The target is a PemK/MazF family toxin from a type II toxin-antitoxin system of an unclassified Methanohalophilus, possibly a single domain: MRRDVILCQITSRKPADNCAVYVSDSDLSEGSLRQGSWVRVNKIFTMESSNVLKIIGNVHLYKQKEIQNKLLKLFL

The starting binder is an antibody Fv: VH: EVQLVESGGGLVQPGGSLRLSCAASGFTFSDYGIHWVRQAPGKGLEWVASILLFFGFIYYADSVKGRFTISADTSKNTAYLQMNSLRAEDTAVYYCARGVDEYSNSPFEDFLYWGQGTLVTVSS VL: DIQMTQSPSSLSASVGDRVTITCRASQSIGSDLAWYQQKPGKAPKLLIYSASSLESGVPSRFSGSRSGTDFTLTISSLQPEDFATYYCQQLDSLPLTFGQGTKVEIK

Predicted complex (target, then binder):
């Protein structure tokens, strides 16, 4: 069964807009980051799930909620 | 020191094939995006293809879809551009570039480090 | 496809002059725009990212700005080593597209 996932761009450069959420290594419940990154909730794209070869980790629930809230604000 | 070195350019007839290489050093190859950009003689820059190595995402310009294949061999720290069914309009200097973002998941990143390019000439 | 229109296509200026190059996007790209410098026979070099942020090691005489879909690269006091062609690139949507370039010549 083919499934698409919805993704947000992640970048090491702070975006010029207010649509990004900073994520550092301490925000991960699993995995690690060598440096903090910005999750751009306004840069959304889709990918077939079979093309996603690796997962770095998972963010803690508090960060998941922060990202979700930022994303929801785009539509309100 | 981040370095990218393209090779494999040359003269090829229309309909022919050529494989370009982009040998990388000075960074963790599998964590970054590698992007191919070409420049026809006396002309501007044209994005061709991207491979985001960590996640395995691949993107092509419409002008090369079905004819070009981007790939990589992480054991050799080398990206490749296999060019088939070459046309005169494919004549260009081909650059490879490394994107700025570690663990990039999209081609929408700045191209921070560039190789010096390799010339491909498609002519009878 | 997003068209990036640069102007002028070429210009000549004297050392010390303020030089302004513009790039217009055919639709909104936010601030997802980069500027590159390319000298003859060399690969492009990143100057500006995110429309206005100066890349590390780039002289402070270079700056970038945005007004809507119009983007400007400014060289505040032109130097002899600034002879080059300048390209903008939009990073908002595929295909990634560049402007056609602006050649800057030193008188």
């Amino acid at each position: 069964m083919r499934r698409d996932v919805i993704l947000c761009q992640i970048t090491s450069r702070k975006p010029a807009d207010n649509c990004a959420v900073y994520v550092s290594d301490s925000d991960l419940s699993e995995g690690s980051l060598r440096q903090g990154s910005w999750v751009r909730v306004n840069k959304i794209f889709t990918m077939e799930s079979s093309n996603v070869l690796k997962i770095i980790g998972n963010v803690h629930l508090y960060k998941q909620k922060e990202i979700q809230n930022k994303l929801l604000k785009l539509f309100l | 020191e981040v370095q990218l070195v393209e090779s494999g350019g040359g003269l090829v007839q229309p309909g022919g094939s050529l494989r370009l290489s982009c040998a990388a050093s000075g960074f963790t190859f599998s964590d970054y995006g590698i992007h191919w950009v070409r420049q026809a003689p006396g002309k501007g820059l044209e994005w061709v293809a991207s491979i985001l190595l960590f996640f395995g995402f691949i993107y092509y310009a419409d002008s090369v879809k079905g004819r070009f294949t981007i790939s990589a061999d992480t054991s050799k720290n080398t990206a490749y551009l296999q060019m088939n069914s070459l046309r005169a309009e494919d004549t260009a200097v081909y650059y490879c570039a490394r994107g700025v973002d570690e663990y990039s998941n999209s081609p929408f990143e700045d191209f921070l480090y560039w190789g010096q390019g390799t010339l491909v000439t498609v002519s009878s | 496809d997003i068209q990036m229109t640069q102007s002028p296509s070429s210009l000549s200026a004297s050392v010390g002059d303020r030089v302004t190059i513009t790039c217009r996007a055919s639709q909104s790209i936010g601030s997802d725009l980069a500027w590159y410098q390319q000298k003859p026979g060399k690969a492009p070099k990143l100057l500006i990212y995110s429309a206005s942020s100066l890349e590390s090691g780039v002289p402070s005489r270079f700056s970038g700005s945005r007004s809507g879909t119009d983007f400007t690269l400014t060289i505040s006091s032109l130097q002899p080593e600034d002879f080059a062609t300048y390209y903008c690139q939009q990073l908002d949507s595929l295909p990634l597209t560049f402007g056609q370039g602006t050649k800057v010549e030193i008188k």

The site spans target residues L7 to R13, R34, R40 to M47 and N51 to I56, and is rich in arginine and lysine. H: and L: mark the binder's heavy and light chains, each numbered sequentially; unprefixed residues are the target's. All structures and binding outcomes here are computed, and none has been measured. Each variant is built on and compared with the reference, the best design so far.

## Variant 1

Q: In CDR-H3, H:E102 forms a salt bridge with R34, while H:N105 touches F45 and hydrogen-bonds to the C8 and I10 backbone. Which is predicted to bind more strongly, H:E102G with H:N105F, or the reference?

A: The reference, by far. The variant cannot be reliably placed on the target. Glycine has no charge and phenylalanine lacks asparagine's hydrogen-bonding groups, so either could be responsible.

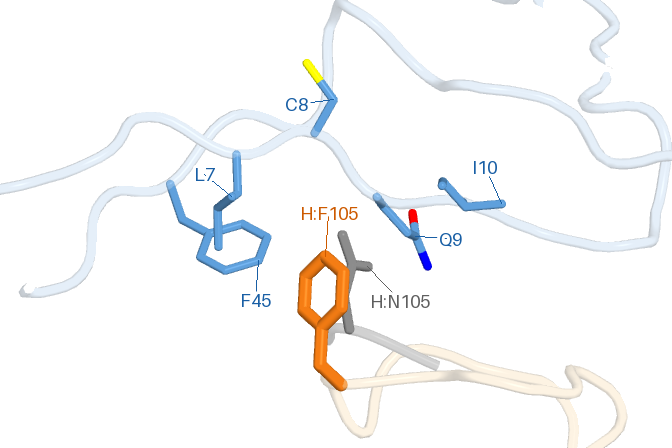
H:N105F near L7, C8, Q9, I10 and F45, with the old side chain gray, the new one orange and target residues blue. Each close-up shows one of several predicted models, with close polar atoms joined by dashes; only those that persist from model to model count as bonds in the text.

## Variant 2

Q: H:D101 in CDR-H3 hydrogen-bonds to T11 and S12; L:D32 in CDR-L1 pairs with R40 and K43. How does predicted affinity change with H:D101S and L:D32W?

A: It falls, and the binding geometry becomes uncertain. Removing these carboxylates from a positively charged site is a plausible cause, though their effects cannot be separated.

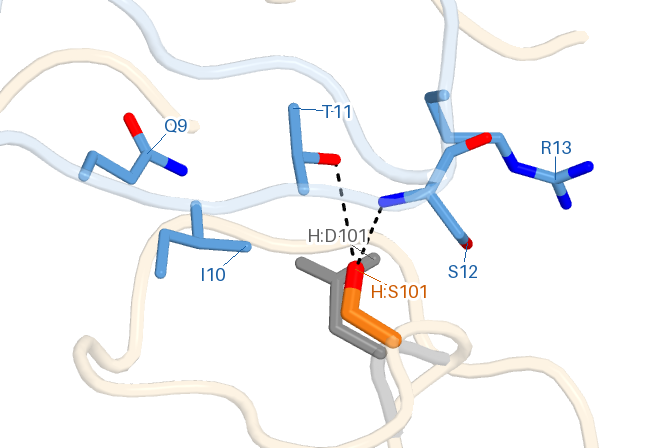
H:D101S beside target residues Q9 to R13.

## Variant 3

Q: H:F57 in CDR-H2 rests against L7, M47, N51 and V52, H:V100 in CDR-H3 meets R13, and L:S50 in CDR-L2 grazes K14 and A16. Would H:F57W, H:V100L and L:S50W give a firmer predicted hold?

A: Yes, and this becomes the reference. H:W57 contacts F45 and M47 and hydrogen-bonds to the N51 backbone, while H:L100 stays against R13. L:W50 covers T11, K14, P15 and R40 and bonds to the R13 and K14 backbone. Tryptophan's broad ring and NH donor may outweigh the lost H:D110 salt bridge to R13, but the credit is shared.

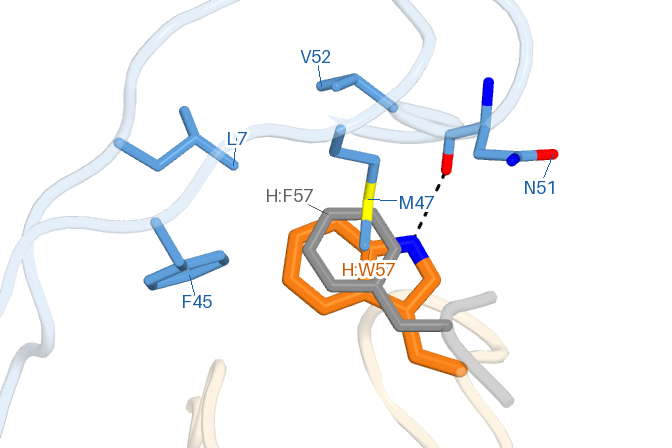
H:F57W among L7, F45, M47, N51 and V52.

## Variant 4

Q: H:F55 in CDR-H2 now only brushes N51, L53 and K54. Which way does H:F55Y shift predicted affinity?

A: Downward. Tyrosine skims L53 and K54, and L:W50 loses its bond to the R13 backbone. The added hydroxyl finds no evident partner, but the local contacts explain little.

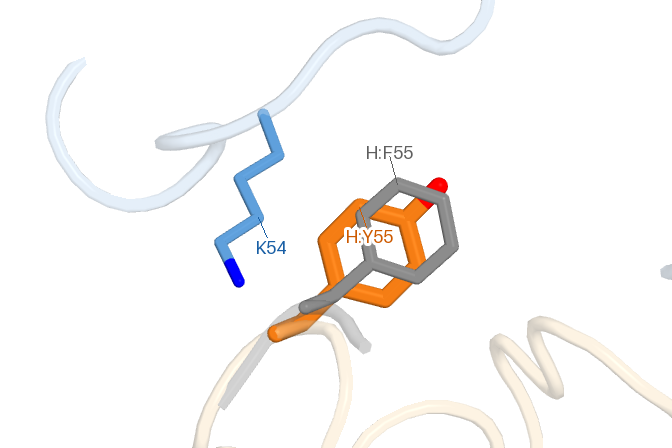
H:F55Y beside K54.

## Variant 5

Q: H:E102 pairs with R34 and bonds through its backbone to S12. The framework residue L:Y49 lies against R13 and hydrogen-bonds to it. Is H:E102R with L:Y49I positive, negative or null for predicted affinity?

A: Positive, most likely, and both are carried forward. H:R102 keeps the S12 bond and lies along R34 and Q35, despite the like charge. H:Y103 switches its hydrogen bond to the R34 backbone, and L:I49 still touches R13. Better packing may offset the repulsion, though neither substitution is tested alone.

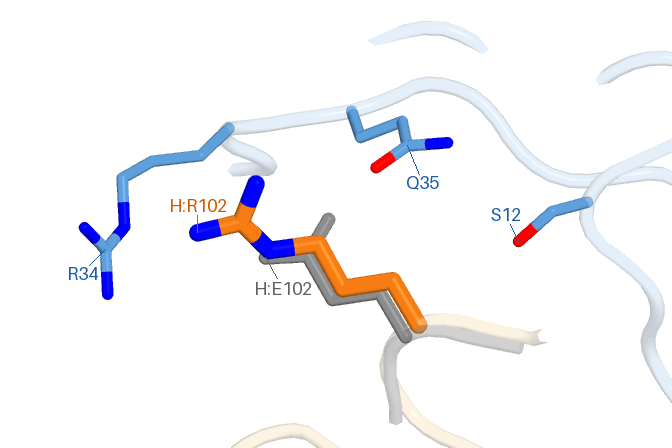
H:E102R with S12, R34 and Q35.

## Variant 6

Q: H:D101 touches T11 and hydrogen-bonds to the S12 backbone. Is H:D101V expected to enhance or reduce affinity?

A: It is expected to reduce it sharply. Valine still touches T11 but loses the hydrogen bond, while H:Y103 leaves I56 and L:W50 leaves T11. Aspartate probably anchors the loop in a way that nonpolar contact cannot.

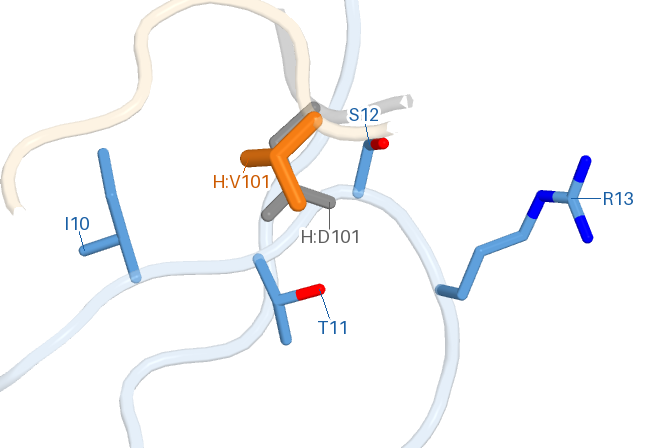
H:D101V beside I10, T11, S12 and R13.

## Variant 7

Q: In the current reference, H:F55 sits against K54. Which is predicted to bind more strongly, H:F55Y on this background or the reference?

A: The reference, by a wide margin. Tyrosine moves to I56, which H:Y103 vacates; H:F54 loses its packing with K54 and H:R102 its bond to S12. Although H:W57 and H:D101 gain contacts, the hydroxyl seems to unsettle the surrounding fit.

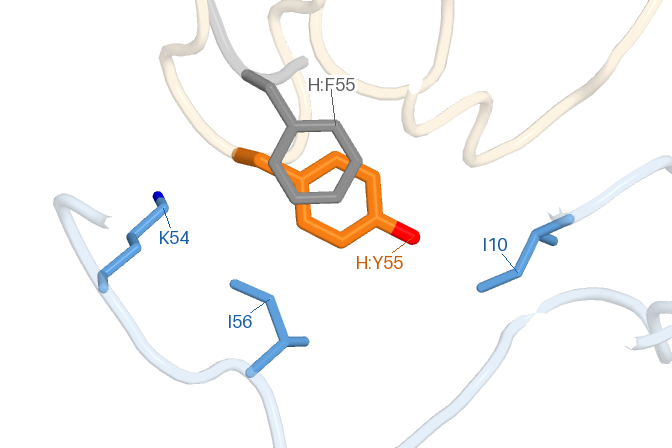
H:F55Y with I10, K54 and I56.

## Variant 8

Q: H:F55 contacts K54, and L:D92 in CDR-L3 forms a salt bridge with K43. What happens to predicted affinity with H:F55Y and L:D92N?

A: It falls steeply. Tyrosine again moves to I56, and the neutral L:N92 makes no lasting contact. H:F55Y alone already causes a large drop, so the salt bridge's value remains unclear.

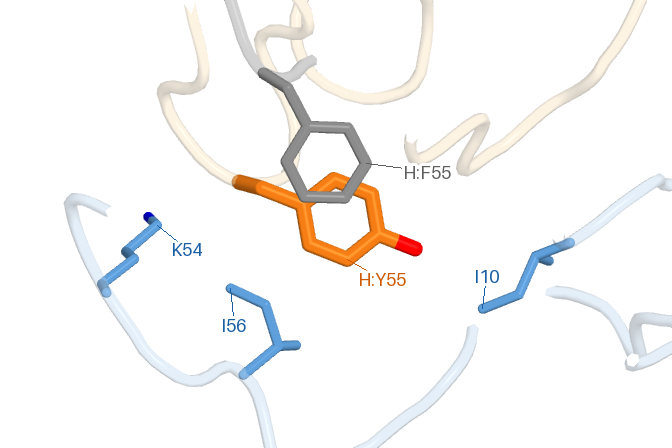
H:F55Y, from the variant also carrying L:D92N, with I10, K54 and I56.

## Variant 9

Q: H:T28 in CDR-H1 grazes R34, H:F55 contacts K54, and H:S106 in CDR-H3 rests on Q9. Would H:T28S, H:F55Y and H:S106A give a firmer predicted hold?

A: No, a much weaker one. H:S28 still grazes R34, H:Y55 only brushes I10 and L53, and H:A106 loosens from Q9. H:Y103 loses its I56 contact and R34 backbone bond. The tyrosine substitution could account for the drop by itself.

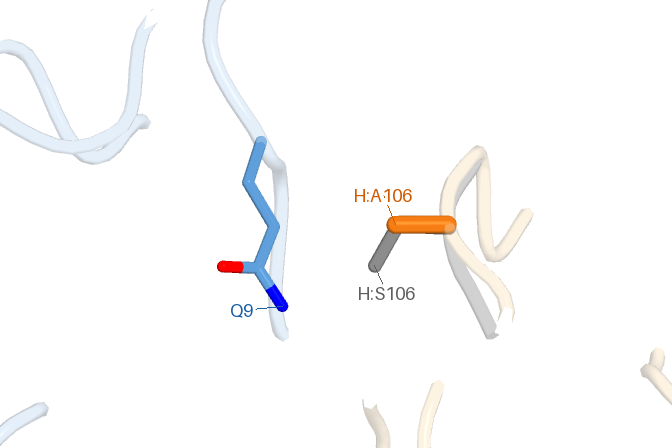
H:S106A beside Q9.

## Variant 10

Q: H:F54 in CDR-H2 lies against K54 and I56 and bonds through its backbone to K54. L:D32 pairs with R40 and K43, and L:D92 with K43. Which way do H:F54W, L:D32G and L:D92G shift predicted affinity?

A: Far downward, with no dependable placement on the target. The glycines remove the acidic partners of R40 and K43, and the larger ring may also fit poorly.

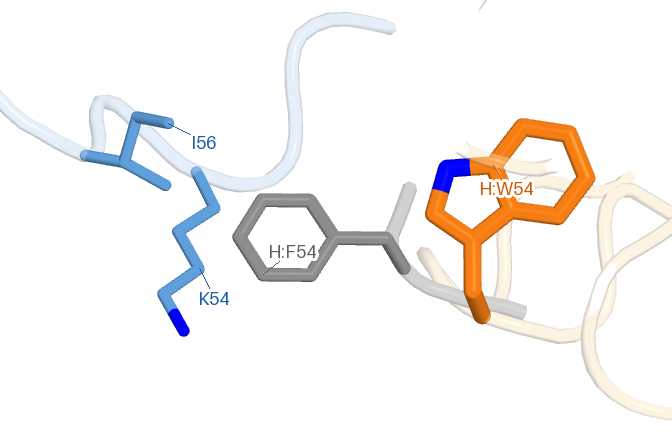
H:F54W beside K54 and I56.

## Variant 11

Q: H:S106 rests on Q9. Is H:S106A alone positive, negative or null for predicted affinity?

A: Negative, most likely. Alanine still contacts Q9, but H:Y103 loses I56. The serine hydroxyl may help shape the loop; its direct contacts do not explain the result.

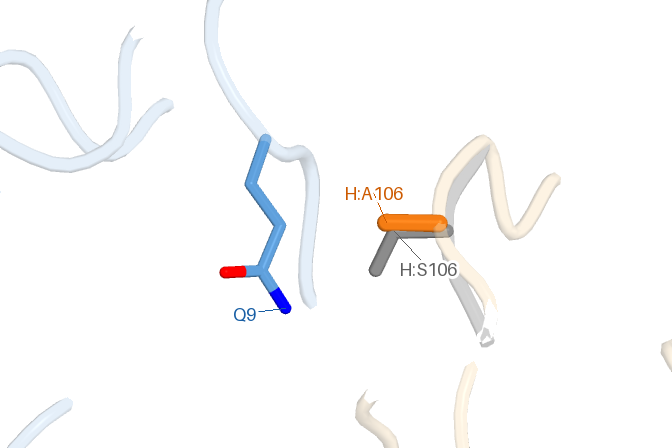
H:S106A as a single substitution, beside Q9.

## Variant 12

Q: H:F108 in CDR-H3 hydrogen-bonds to Q9 through its backbone. Is H:F108Q expected to enhance or reduce affinity?

A: It is expected to enhance it, and the variant becomes the reference. The Q9 bond persists, and L:D92 gains a backbone bond to K43. Glutamine may suit these polar surroundings better, though it makes no new contact itself.

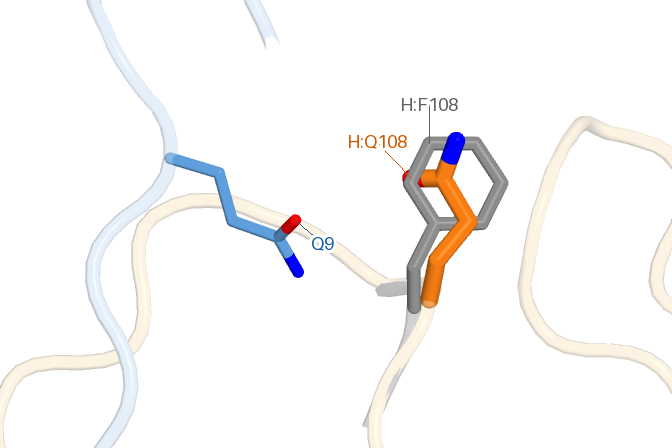
H:F108Q beside Q9.

## Variant 13

Q: H:Y59 in CDR-H2 brushes M47. L:W50 covers T11, K14, P15 and R40 and bonds to the K14 backbone. Which is predicted to bind more strongly, H:Y59W with L:W50S, or the reference?

A: The reference, by far. H:W59 finds no stable contact, and L:S50 merely grazes A16. Losing the light-chain ring's broad coverage is the likelier cause, although it is not isolated.

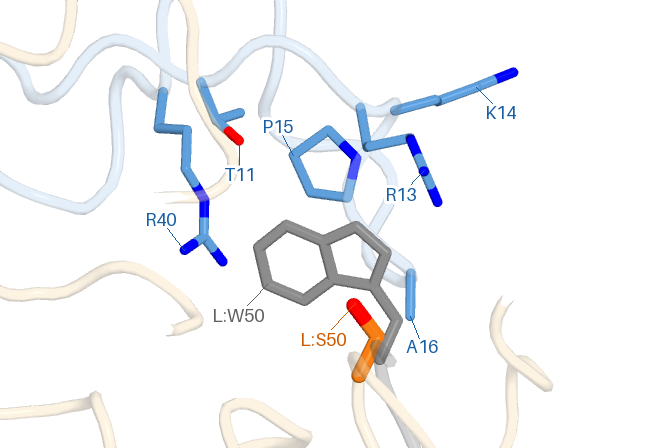
L:W50S with T11, R13, K14, P15, A16 and R40.

## Variant 14

Q: H:W57 contacts F45, M47 and the N51 backbone, H:D101 meets T11 and the S12 backbone, and L:S31 in CDR-L1 grazes A16. How does predicted affinity change with H:W57N, H:D101Y and L:S31W?

A: It falls sharply, and the binder shifts on the target. H:N57 hardly reaches M47, H:Y101 lies against T11 and R13, and L:W31 meets A16 and D17. The new packing apparently cannot replace the lost ring and hydrogen bonds.

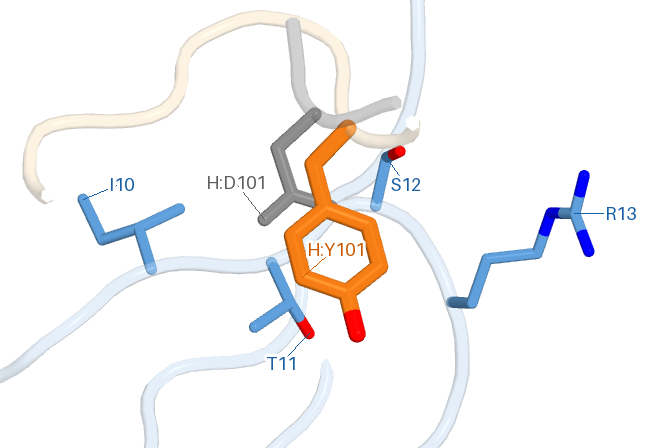
H:D101Y beside I10, T11, S12 and R13.

## Variant 15

Q: H:L100 touches R13, L:D32 pairs with R40 and K43, and L:W50 covers T11, K14, P15 and R40. Would H:L100H, L:D32Y and L:W50V give a firmer predicted hold?

A: No, a far weaker one, with no trustworthy binding geometry. Losing both the charge and the ring beside R40 is a plausible reason, and histidine may contribute.

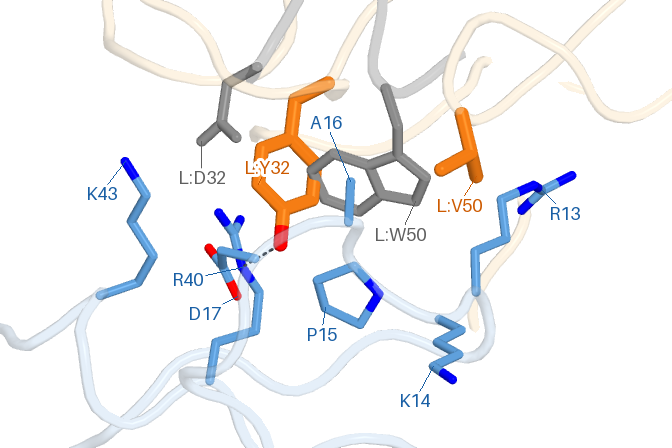
L:W50V and L:D32Y with R13 to D17, R40 and K43.

## The final design

Variant 12 is the overall best, carrying H:F57W, H:V100L, H:E102R, H:F108Q, L:Y49I and L:S50W. It is predicted to bind far better than the start, with moderate confidence in the modelled interface.

Its sequence is: VH: EVQLVESGGGLVQPGGSLRLSCAASGFTFSDYGIHWVRQAPGKGLEWVASILLFFGWIYYADSVKGRFTISADTSKNTAYLQMNSLRAEDTAVYYCARGLDRYSNSPQEDFLYWGQGTLVTVSS VL: DIQMTQSPSSLSASVGDRVTITCRASQSIGSDLAWYQQKPGKAPKLLIIWASSLESGVPSRFSGSRSGTDFTLTISSLQPEDFATYYCQQLDSLPLTFGQGTKVEIK

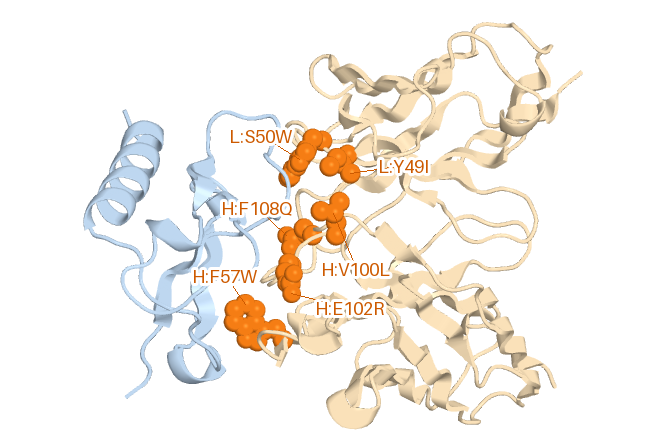
The final complex, with the target pale blue, the binder pale orange and side chains that differ from the start as orange spheres.

## What the target wants

Along C8 to S12, the predictions favor polar CDR-H3 residues. Single substitutions support aspartate at H:101, serine at H:106 and glutamine at H:108, and H:N105 supplies further hydrogen bonds to the target's backbone.

Around that center, they favor aromatic rings: H:F54 at K54 and I56, H:W57 at F45 and M47, H:Y103 at L33 and I56, and L:W50 across T11, K14, P15 and R40. The best design also keeps acidic L:D32 facing R40 and K43, L:D92 facing K43, and L:E55 facing R13, which H:L100 and L:I49 flank with nonpolar side chains. R34 needs no acidic partner at H:102, where arginine is accommodated. These preferences rest on modelled contacts and combined substitutions, so they are less certain.

The predictions argue against tyrosine in place of H:F55 and against a nonpolar residue at H:101. They also caution against shrinking H:W57 or L:W50, or removing the acids that face R40 and K43.